# Side-chain substitutions in a minibinder against a Cdc6/Cdc18 family protein

The target was a Cdc6/Cdc18 family protein from Natrialbaceae.

Target sequence: MQFPAYNANELRDSLRQRADIAFYDDVVPHEVIAKCAAFGAKDAGDARQSLDLLMETGDVAVEQNAEHVTEAHVDEARALLERSRIVDGVAGLTQQGHLVLYALVILHEEGEAPTRARDIQDRYEIVCDRAAVEPLVPRRIRDHLGELAMLGIATRDERNKGESGGRYYEYALDTNPDLLLEALDETVDMVG

Starting minibinder sequence: RAVLDFLRTGKPDDPEAIRKFFILLNMTSEETAELVRRHRKERRAELREGAPLFYKNWELVDDR

Folding the sequences together gives this model.
Amino acid sequence: MQFPAYNANELRDSLRQRADIAFYDDVVPHEVIAKCAAFGAKDAGDARQSLDLLMETGDVAVEQNAEHVTEAHVDEARALLERSRIVDGVAGLTQQGHLVLYALVILHEEGEAPTRARDIQDRYEIVCDRAAVEPLVPRRIRDHLGELAMLGIATRDERNKGESGGRYYEYALDTNPDLLLEALDETVDMVG
Amino acid sequence: RAVLDFLRTGKPDDPEAIRKFFILLNMTSEETAELVRRHRKERRAELREGAPLFYKNWELVDDR
């Protein structure tokens, strides 16, 4: 289903119509509609984002046994949607991409980030051993680090050792580390 | 966290989480994406069907 780009008033009206279909009367007050619509308006009037936020907001309110949806529920739902987006990104990684990511998370937790590809490779080889997976050659590891950077999970930054030293790249987590860990754990927990 | 600790230390303190991790590790990205989609759909339906004073025709609106 496609949503057209809307101005702010059109976005509110569209969202109210959808809310009237999905929820009973008086469950979703106007200020909640306005807050969800404002969120979507920041992203080029994206009615899909506004609707996704509204539906997640309702779920938050239900989980808390609230009688009405509130603006505080909207704020909580935004965090849950971000976590869901991270889960989607992680789910798209290959076996080796996951292992590279875990190596980077471990280095972050140990206070070693930002870190060089060589140091990531060393930790990755330990991770692979424990996961009973054959490690990739260093070029392939750097490909996976590039993919993580393209996804916004990691940053890549060029460094040098001064005029006489060589140049090298350093990597760090770009995604909120706590949300990333929660996403990784959530994905594992989904396995039956 | 249990998986991270296992990969960091080699100690399988939570055998069930480790078992699930190994299953996930041998899945394709397409299989993993479907697992995530199905899990979310089931959880959403369970939650909303248990809240009949909040939701009515939510399936017509939320197609995720």
């Amino acid at each position: 289903m496609q949503f057209p780009a809307y101005n702010a008033n059109e976005l509110r009206d569209s969202l109210r119509q959808r809310a009237d279909i999905a929820f009973y009367d008086d469950v979703v007050p106007h200020e909640v509609i306005a807050k969800c619509a404002a969120f979507g308006a920041k992203d080029a009037g994206d009615a899909r984002q506004s609707l996704d936020l509204l539906m997640e907001t309702g779920d938050v309110a239900v989980e808390q046994n609230a009688e009405h949806v509130t603006e505080a529920h909207v704020d909580e739902a935004r965090a849950l949607l971000e976590r869901s987006r991270i889960v989607d990104g992680v789910a798209g990684l290959t076996q080796q991409g996951h292992l590279v990511l875990y190596a980077l998370v471990i280095l972050h937790e140990e206070g070693e980030a930002p870190t060089r590809a060589r140091d990531i490779q060393d930790r990755y080889e330990i991770v692979c051993d424990r996961a009973a997976v054959e490690p990739l050659v260093p070029r392939r590891i750097r490909d996976h680090l590039g993919e993580l950077a393209m996804l916004g999970i990691a940053t890549r930054d060029e460094r040098n050792k001064g005029e006489s030293g060589g140049r090298y790249y350093e990597y760090a987590l770009d995604t909120n580390p706590d949300l990333l860990l929660e996403a990784l754990d959530e994905t594992v927990d989904m396995v039956g | 966290r249990a998986v991270l600790d296992f990969l960091r230390t080699g100690k399988p303190d939570d055998p069930e989480a480790i078992r699930k991790f190994f299953i996930l590790l041998n899945m394709t990205s397409e299989e993993t994406a479907e697992l995530v989609r199905r899990h979310r759909k089931e959880r959403r339906a369970e939650l909303r069907e248990g809240a009949p004073l909040f939701y009515k025709n939510w399936e017509l609106v939320d197609d995720r």

All structures and binding effects described here were predicted by computation, and none was measured.

## Trial 1: Leu7→Tyr and Val61→Ala

Leu7→Tyr in the binder's first helix, with Val61→Ala in its C-terminal loop, was predicted to diminish binding sharply. Tyr7 kept the leucine's contacts with target Tyr102, Val127 and Arg130 and also reached Ala131. Ala61 gained a backbone hydrogen bond to target Arg18 but no longer packed against Arg18 or Leu51, and its neighbours in the loop lost packing too. A loosened tail may have been responsible, although neither substitution was tried alone. Both were discarded.

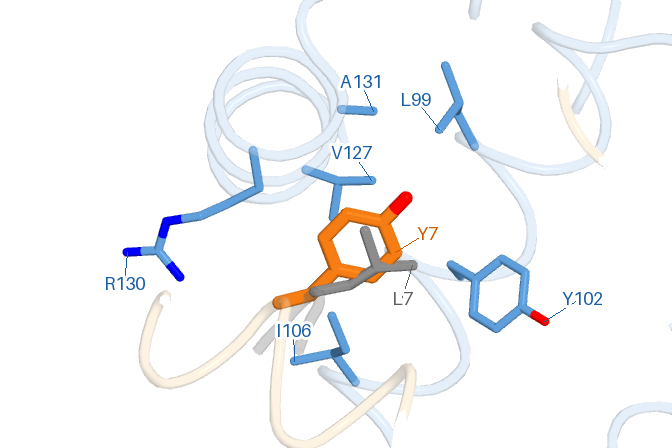
Leu7→Tyr, with the old side chain in gray, the new one in orange and target residues, including Tyr102, Val127 and Arg130, in blue. Each close-up shows one of several predicted models, with close polar atoms joined by dashes; a bond that most other predictions lack is treated as absent in the text.

## Trial 2: Phe6→Trp, Phe22→Trp, Ser29→Arg and Arg40→Trp

These substitutions, spread over all three helices, diminished predicted binding. Trp6 and Trp22 extended their packing to target Ala131 and Ala132, respectively, and Arg29 formed a salt bridge with target Glu147. Trp40, however, lay against target Glu186 and Met190, giving up the arginine's hydrogen bond to Ser84 and salt bridge with Asp88. That polar loss may have outweighed the gains, and the starting design was retained.

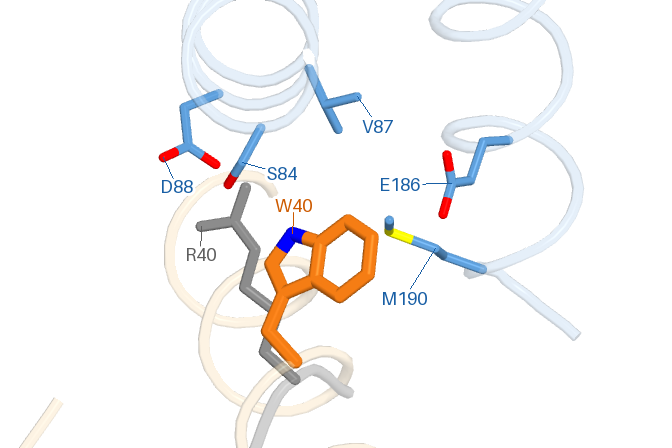
Arg40→Trp with target Ser84, Asp88, Glu186 and Met190.

## Trial 3: Thr9→Trp and Pro52→Val

Predicted binding was greatly diminished by Thr9→Trp in the first helix and Pro52→Val in the C-terminal loop, so neither was kept. Before and after, these positions only grazed target Arg130 and Tyr24, respectively. Farther along, binder Arg64 lost its salt bridge with target Asp52, although binder Asp62 also escaped an unfavourable approach to that acid. The contacts explained little; proline's rigid backbone may have helped to shape the loop.

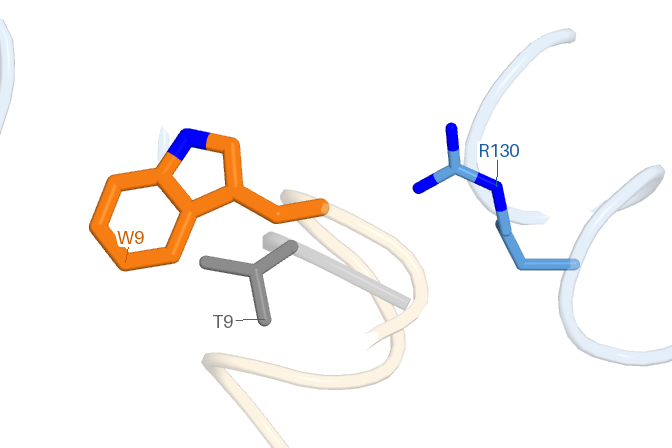
Thr9→Trp with target Arg130.

## Trial 4: Arg8→Lys, Arg40→Leu, Arg44→Ala and Arg48→Lys

Replacing these arginines of the first and third helices was predicted to diminish binding severely, and the set was dropped. Binder Arg8 had contacted target Ile106 and Arg130, while binder Arg40 and Arg48 had paired with target Asp88 and Asp59. Losing those salt bridges was a possible cause, but the variant could not be placed reliably on the target, leaving its contacts unknown.

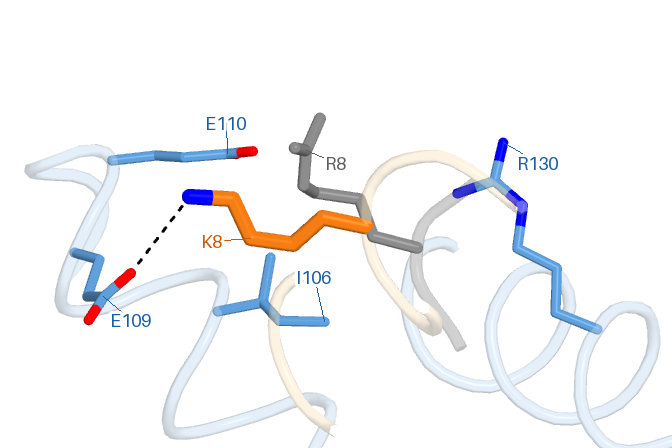
Arg8→Lys with target Ile106, Glu109, Glu110 and Arg130.

## Trial 5: Arg8→Lys, Thr32→Ser, Leu35→Lys and Val61→Gly

This combination left predicted binding essentially unchanged and was not adopted. Lys8 preserved the arginine's contacts and added a salt bridge with target Glu109. In the third helix, Ser32 and Lys35 gave up packing on target Ala91 and Met190 but hydrogen-bonded to the backbone of Ala91 and Val191. Gly61, having no side chain, lost the valine's hold on the patch around target Ile21. The gains and losses may have cancelled.

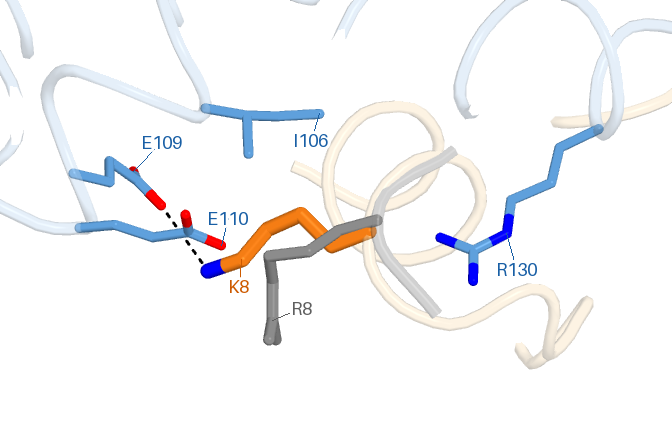
Arg8→Lys beside target Ile106, Glu109 and Arg130.

## Trial 6: Thr32→Arg and Arg40→Leu

Thr32→Arg and Arg40→Leu, both in the third helix, were predicted to boost binding. Threonine had packed only against target Ala91, whereas the longer arginine also lay against His98 and hydrogen-bonded to the backbone of Leu93. Leu40 exchanged polar bonds to target Ser84 and Asp88 for nonpolar contact with Met190. Elsewhere, binder Phe21 reached target Val188, and binder Arg43 paired with target Glu186. The reach of Arg32 was a plausible contributor, though its effect was not isolated. This variant became the best design so far.

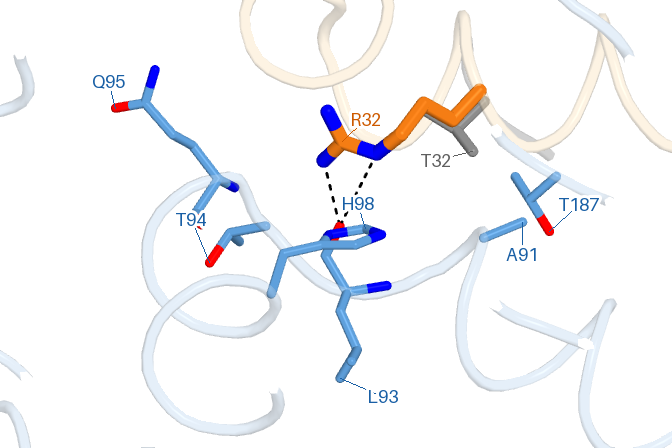
Thr32→Arg with target Ala91, Leu93 and His98.

## Trial 7: Phe6→Leu, Arg44→Glu, Pro52→Glu and Trp58→Phe

Relative to the new design, these substitutions strongly diminished predicted binding and were rejected. Leu6 lost most of the phenylalanine's contact with target Arg130, and the other positions, already marginal, made no stable contact. The binder shifted, and its Arg32 no longer packed against target Ala91 or His98. Placing Glu44 near target Asp59 may have introduced charge repulsion.

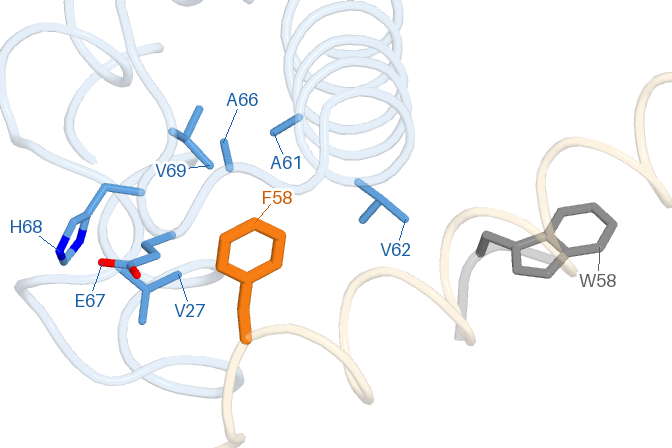
Trp58→Phe, with the earlier binder superimposed on the new pose, and target Val27, Val62 and His68.

## Trial 8: Lys20→Leu, Phe54→Ser, Tyr55→Ile and Trp58→Tyr

Binding was again predicted to diminish greatly, and the set was abandoned. Leu20, in the second helix, packed as the lysine had, and position 58 remained peripheral. In the loop, Ser54 lost the phenylalanine's broad contact around target Val27, Val62 and His68, along with a backbone hydrogen bond to target Tyr24. Ile55 still touched target Phe23 and Val62 but lacked a hydroxyl to bond with Asp59. Binder Lys56 also lost hydrogen bonds to the target backbone, suggesting that the aromatic pair had anchored this whole segment.

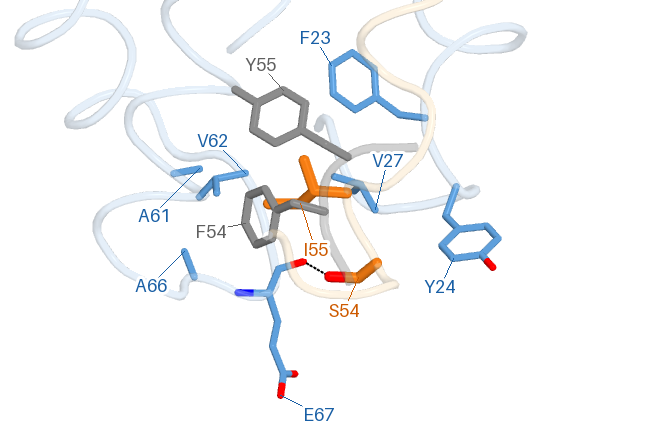
Phe54→Ser and Tyr55→Ile, with the earlier binder superimposed on the new pose, and target Phe23, Tyr24, Val27 and Val62.

## Trial 9: His39→Lys, Arg44→Lys, Leu53→Lys and Val61→Phe

These changes to the third helix and loop diminished predicted binding and were not kept. Lys39 and Lys53 behaved much like their predecessors, and Lys44 gained salt bridges with target Glu56 and Asp59. Phe61, however, lost packing on target Arg18 and Ile21, while binder Asn57 and Asp63 lost their bonds to target Ile21 and Arg48. A disturbed tail could have explained the result, without implicating any single substitution.

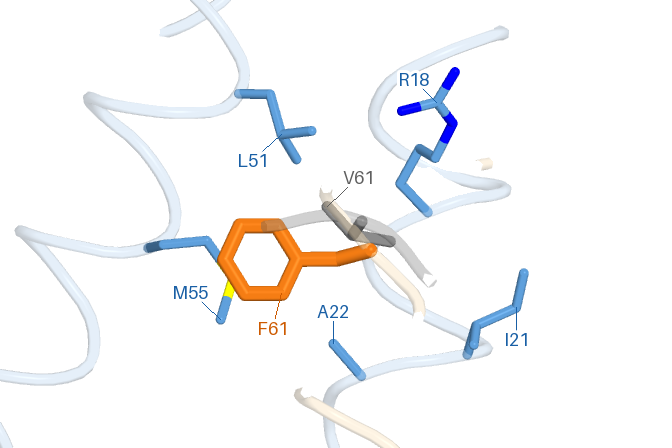
Val61→Phe with target Arg18, Ile21, Ala22 and Leu51.

## Trial 10: Arg8→Met and Leu40→Arg

Arg8→Met and the reversion Leu40→Arg had no appreciable effect on predicted binding, so the best design so far stood. Met8 kept the packing on target Ile106 and the backbone hydrogen bond to Arg130, neither of which required a charge. Arg40 left target Met190 and recovered its bonds to Ser84 and Asp88, suggesting that this position had two workable arrangements.

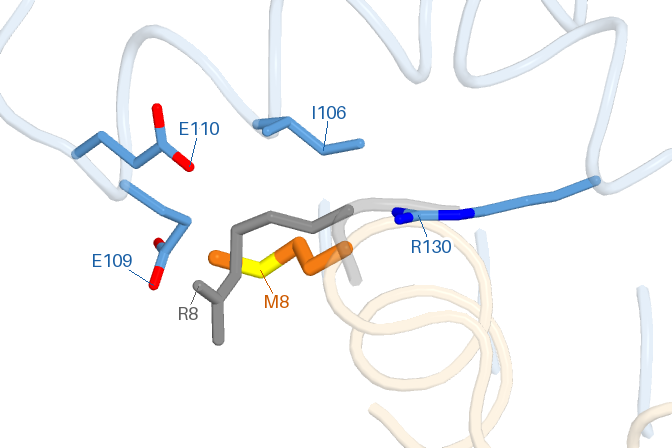
Arg8→Met with target Ile106, Glu110 and Arg130.

## Trial 11: Phe6→His, Thr9→Val, Phe22→Ile and Arg48→Phe

Together, these helical substitutions were predicted to diminish binding markedly and were discarded. His6 traded packing on target Arg130 for a hydrogen bond to its backbone, Val9 stayed peripheral, and Ile22 scarcely reached target Ala131. Phe48 lost the salt bridge with target Asp59 and found no lasting partner. Reduced aromatic packing, the missing charge pair or both could have been responsible.

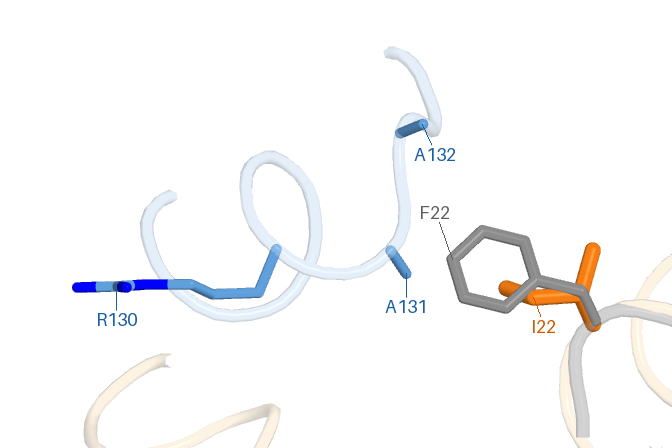
Phe22→Ile with target Arg130, Ala131 and Ala132.

## Trial 12: Val36→Ala and Arg48→Asp

Val36→Ala and Arg48→Asp in the third helix greatly diminished predicted binding, and neither was retained. Ala36 still touched target Met190 but no longer reached Val87. Asp48 lost the salt bridge with target Asp59 and probably faced repulsion from this acidic surface. New salt bridges from binder Arg43 to target Glu56 and Glu63 apparently did not compensate.

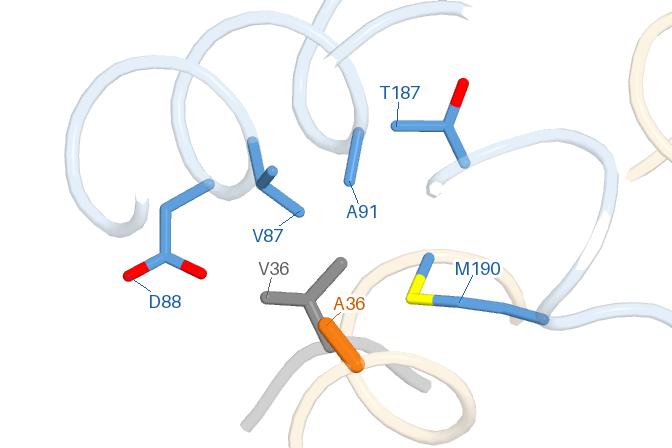
Val36→Ala with target Val87 and Met190.

## Trial 13: Leu24→Tyr and Val61→Phe

Predicted binding held steady with Leu24→Tyr in the second helix and Val61→Phe in the loop, and the pair was not carried forward. Binder Tyr24 kept the leucine's packing on target Thr187, Val188 and Val191, adding packing and a hydrogen bond with His98. Phe61 this time preserved the valine's contacts, although binder Leu60 lost touch with target Ile21. A gain at one site may have masked a cost at the other.

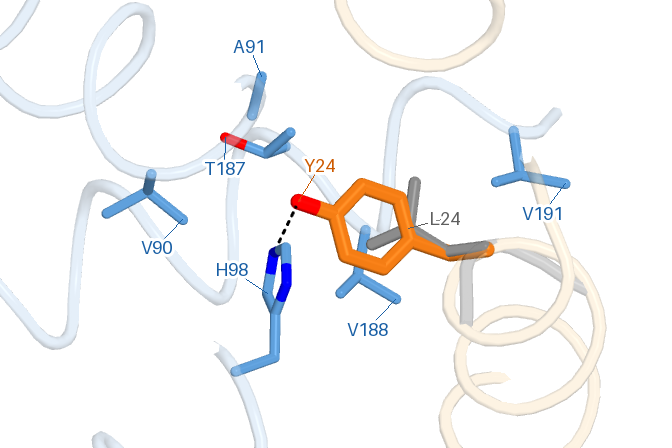
Leu24→Tyr with target His98, Thr187, Val188 and Val191.

## Trial 14: Leu4→Ile and Lys56→Tyr

Leu4→Ile in the first helix, combined with Lys56→Tyr in the loop, was predicted to diminish binding. Isoleucine, which branches closer to the backbone, kept contact with target Tyr102 and Val105 but lost Ile106 and Leu181. Tyr56 maintained backbone pairing with target Ala22 but lost the hydrogen bond to Asp20 and packing on target Ile21 and Tyr24. Both original side chains appeared to fit better, and both stayed.

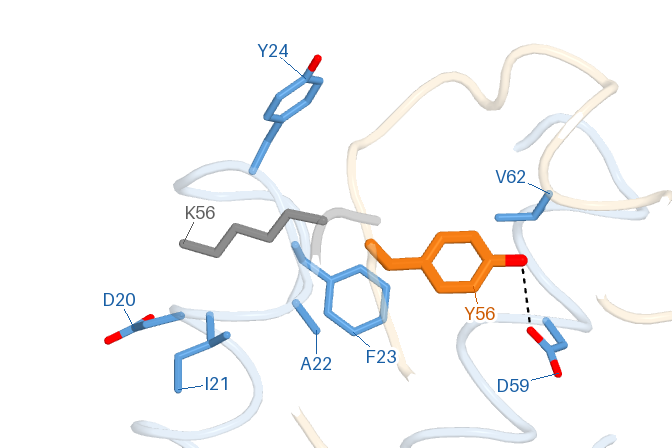
Lys56→Tyr with target Asp20, Ile21, Ala22, Phe23 and Tyr24.

## Trial 15: Gly10→Val and Arg44→Lys

This pair diminished predicted binding steeply and was rejected. Lys44 remained marginal, and Val10, in the loop after the first helix, made no stable contact. Binder Leu7 and Arg8 lost their backbone hydrogen bonds to target Arg130, which bonded to binder Phe6 instead. Glycine may have allowed a turn at the helix end that valine could not readily adopt.

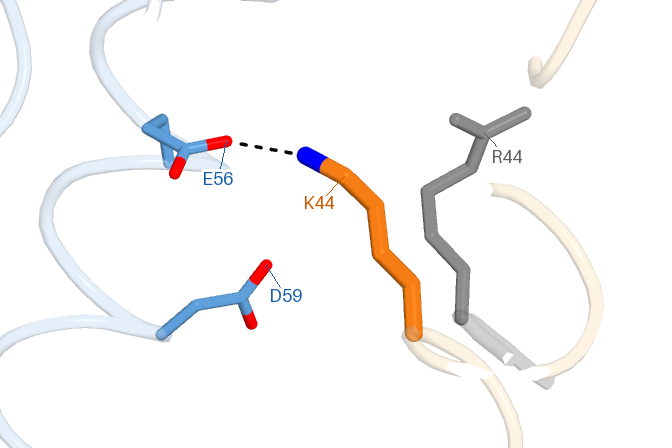
Arg44→Lys with target Glu56 and Asp59.

## Trial 16: Leu4→Phe and Lys20→Asn

Leu4→Phe and Lys20→Asn were predicted to leave binding about the same and were not adopted. Phe4 kept contact with target Val105, Ile106 and Leu181 while exchanging Tyr102 for Glu109. Asn20 still packed against target Val191, though not Gly192. The surface facing position 4 thus seemed to accommodate a larger hydrophobic group.

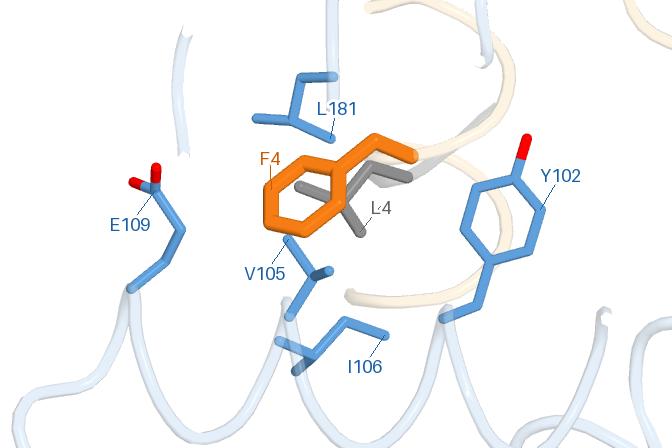
Leu4→Phe with target Val105, Ile106, Glu109 and Leu181.

## Trial 17: Leu24→Phe and Val36→Gly

Modelled binding diminished with Leu24→Phe and Val36→Gly, so both were dropped. Phe24 added packing on target His98 but could not supply tyrosine's hydrogen bond. Gly36 lost contact with target Val87 and only brushed Met190. Since glycine also tends to destabilize helices, position 36 was the likelier source of the loss.

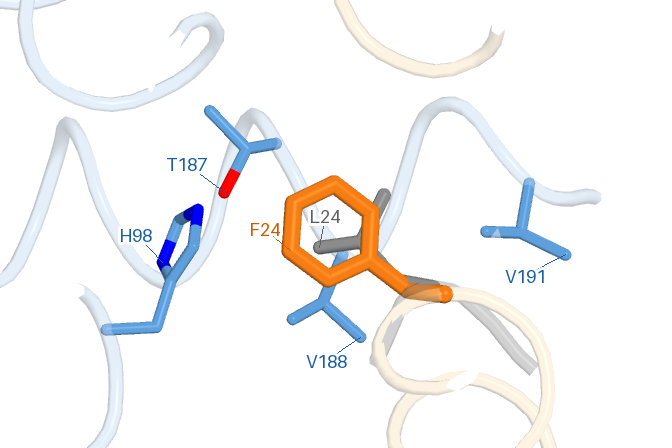
Leu24→Phe with target His98, Thr187, Val188 and Val191.

## Trial 18: Arg8→Met, Leu24→Tyr, Leu25→Ile and Leu40→Arg

This combination was predicted to boost binding and was adopted. Binder Tyr24 again hydrogen-bonded to target His98. Beside it, Ile25 shifted its packing from target Gln95 to His98, keeping contact with Leu99 and the backbone hydrogen bond to Gln95. Met8 touched target Glu110 as well as Ile106, and Arg40 regained its bonds to target Ser84 and Asp88. Closer enclosure of His98 was a plausible explanation. Only Leu25→Ile had not already appeared in a neutral variant, but it was never tested alone.

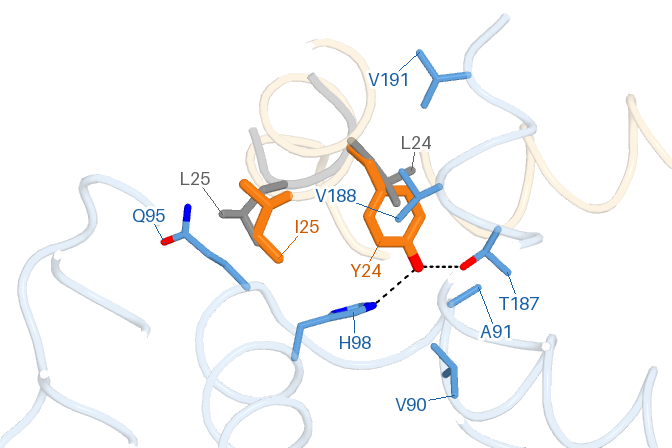
Leu24→Tyr and Leu25→Ile with target Gln95, His98, Val188 and Val191.

## The final design and what the target favors

The design from trial 18 was the best overall and was predicted to bind far better than the starting design. It carried Arg8→Met, Leu24→Tyr, Leu25→Ile and Thr32→Arg, with position 40 restored to arginine.

Final sequence: RAVLDFLMTGKPDDPEAIRKFFIYINMTSEERAELVRRHRKERRAELREGAPLFYKNWELVDDR

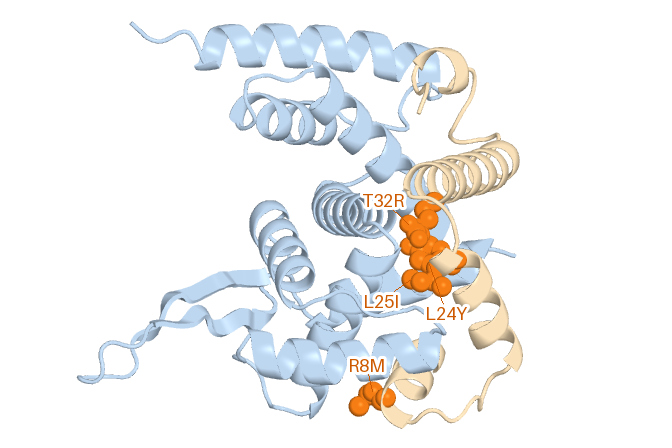
The final complex, with the target in pale blue, the binder in pale orange and side chains that differ from the start as orange spheres.

The predictions favored a binder that surrounded target His98, using a hydrogen-bonding aromatic residue at position 24, a branched hydrophobic residue at 25 and a long hydrogen-bond donor at 32. They also favored nonpolar cover along the target's helices: leucine or phenylalanine at binder position 4 and leucine at 7 for the surface around target Tyr102 and Ile106, phenylalanines at 6 and 22 for target Arg130 and Ala131, and valine at 36 for target Val87 and Met190.

Around target Phe23, Asp59 and Val62, the preferred binder kept aromatic Phe54 and Tyr55, the long side chain of Lys56 and a positively charged Arg48. Binder positions 8, 20 and 61 tolerated change in some combinations, and position 40 accepted arginine or leucine.

Because substitutions were always made in groups, these preferences remained inferences. With that limit, the predictions argued against shrinking binder positions 36, 54 and 55, removing the positive charge at 48, placing acids near target Asp59, or replacing Gly10 and Pro52, which made little contact but may have shaped the loops.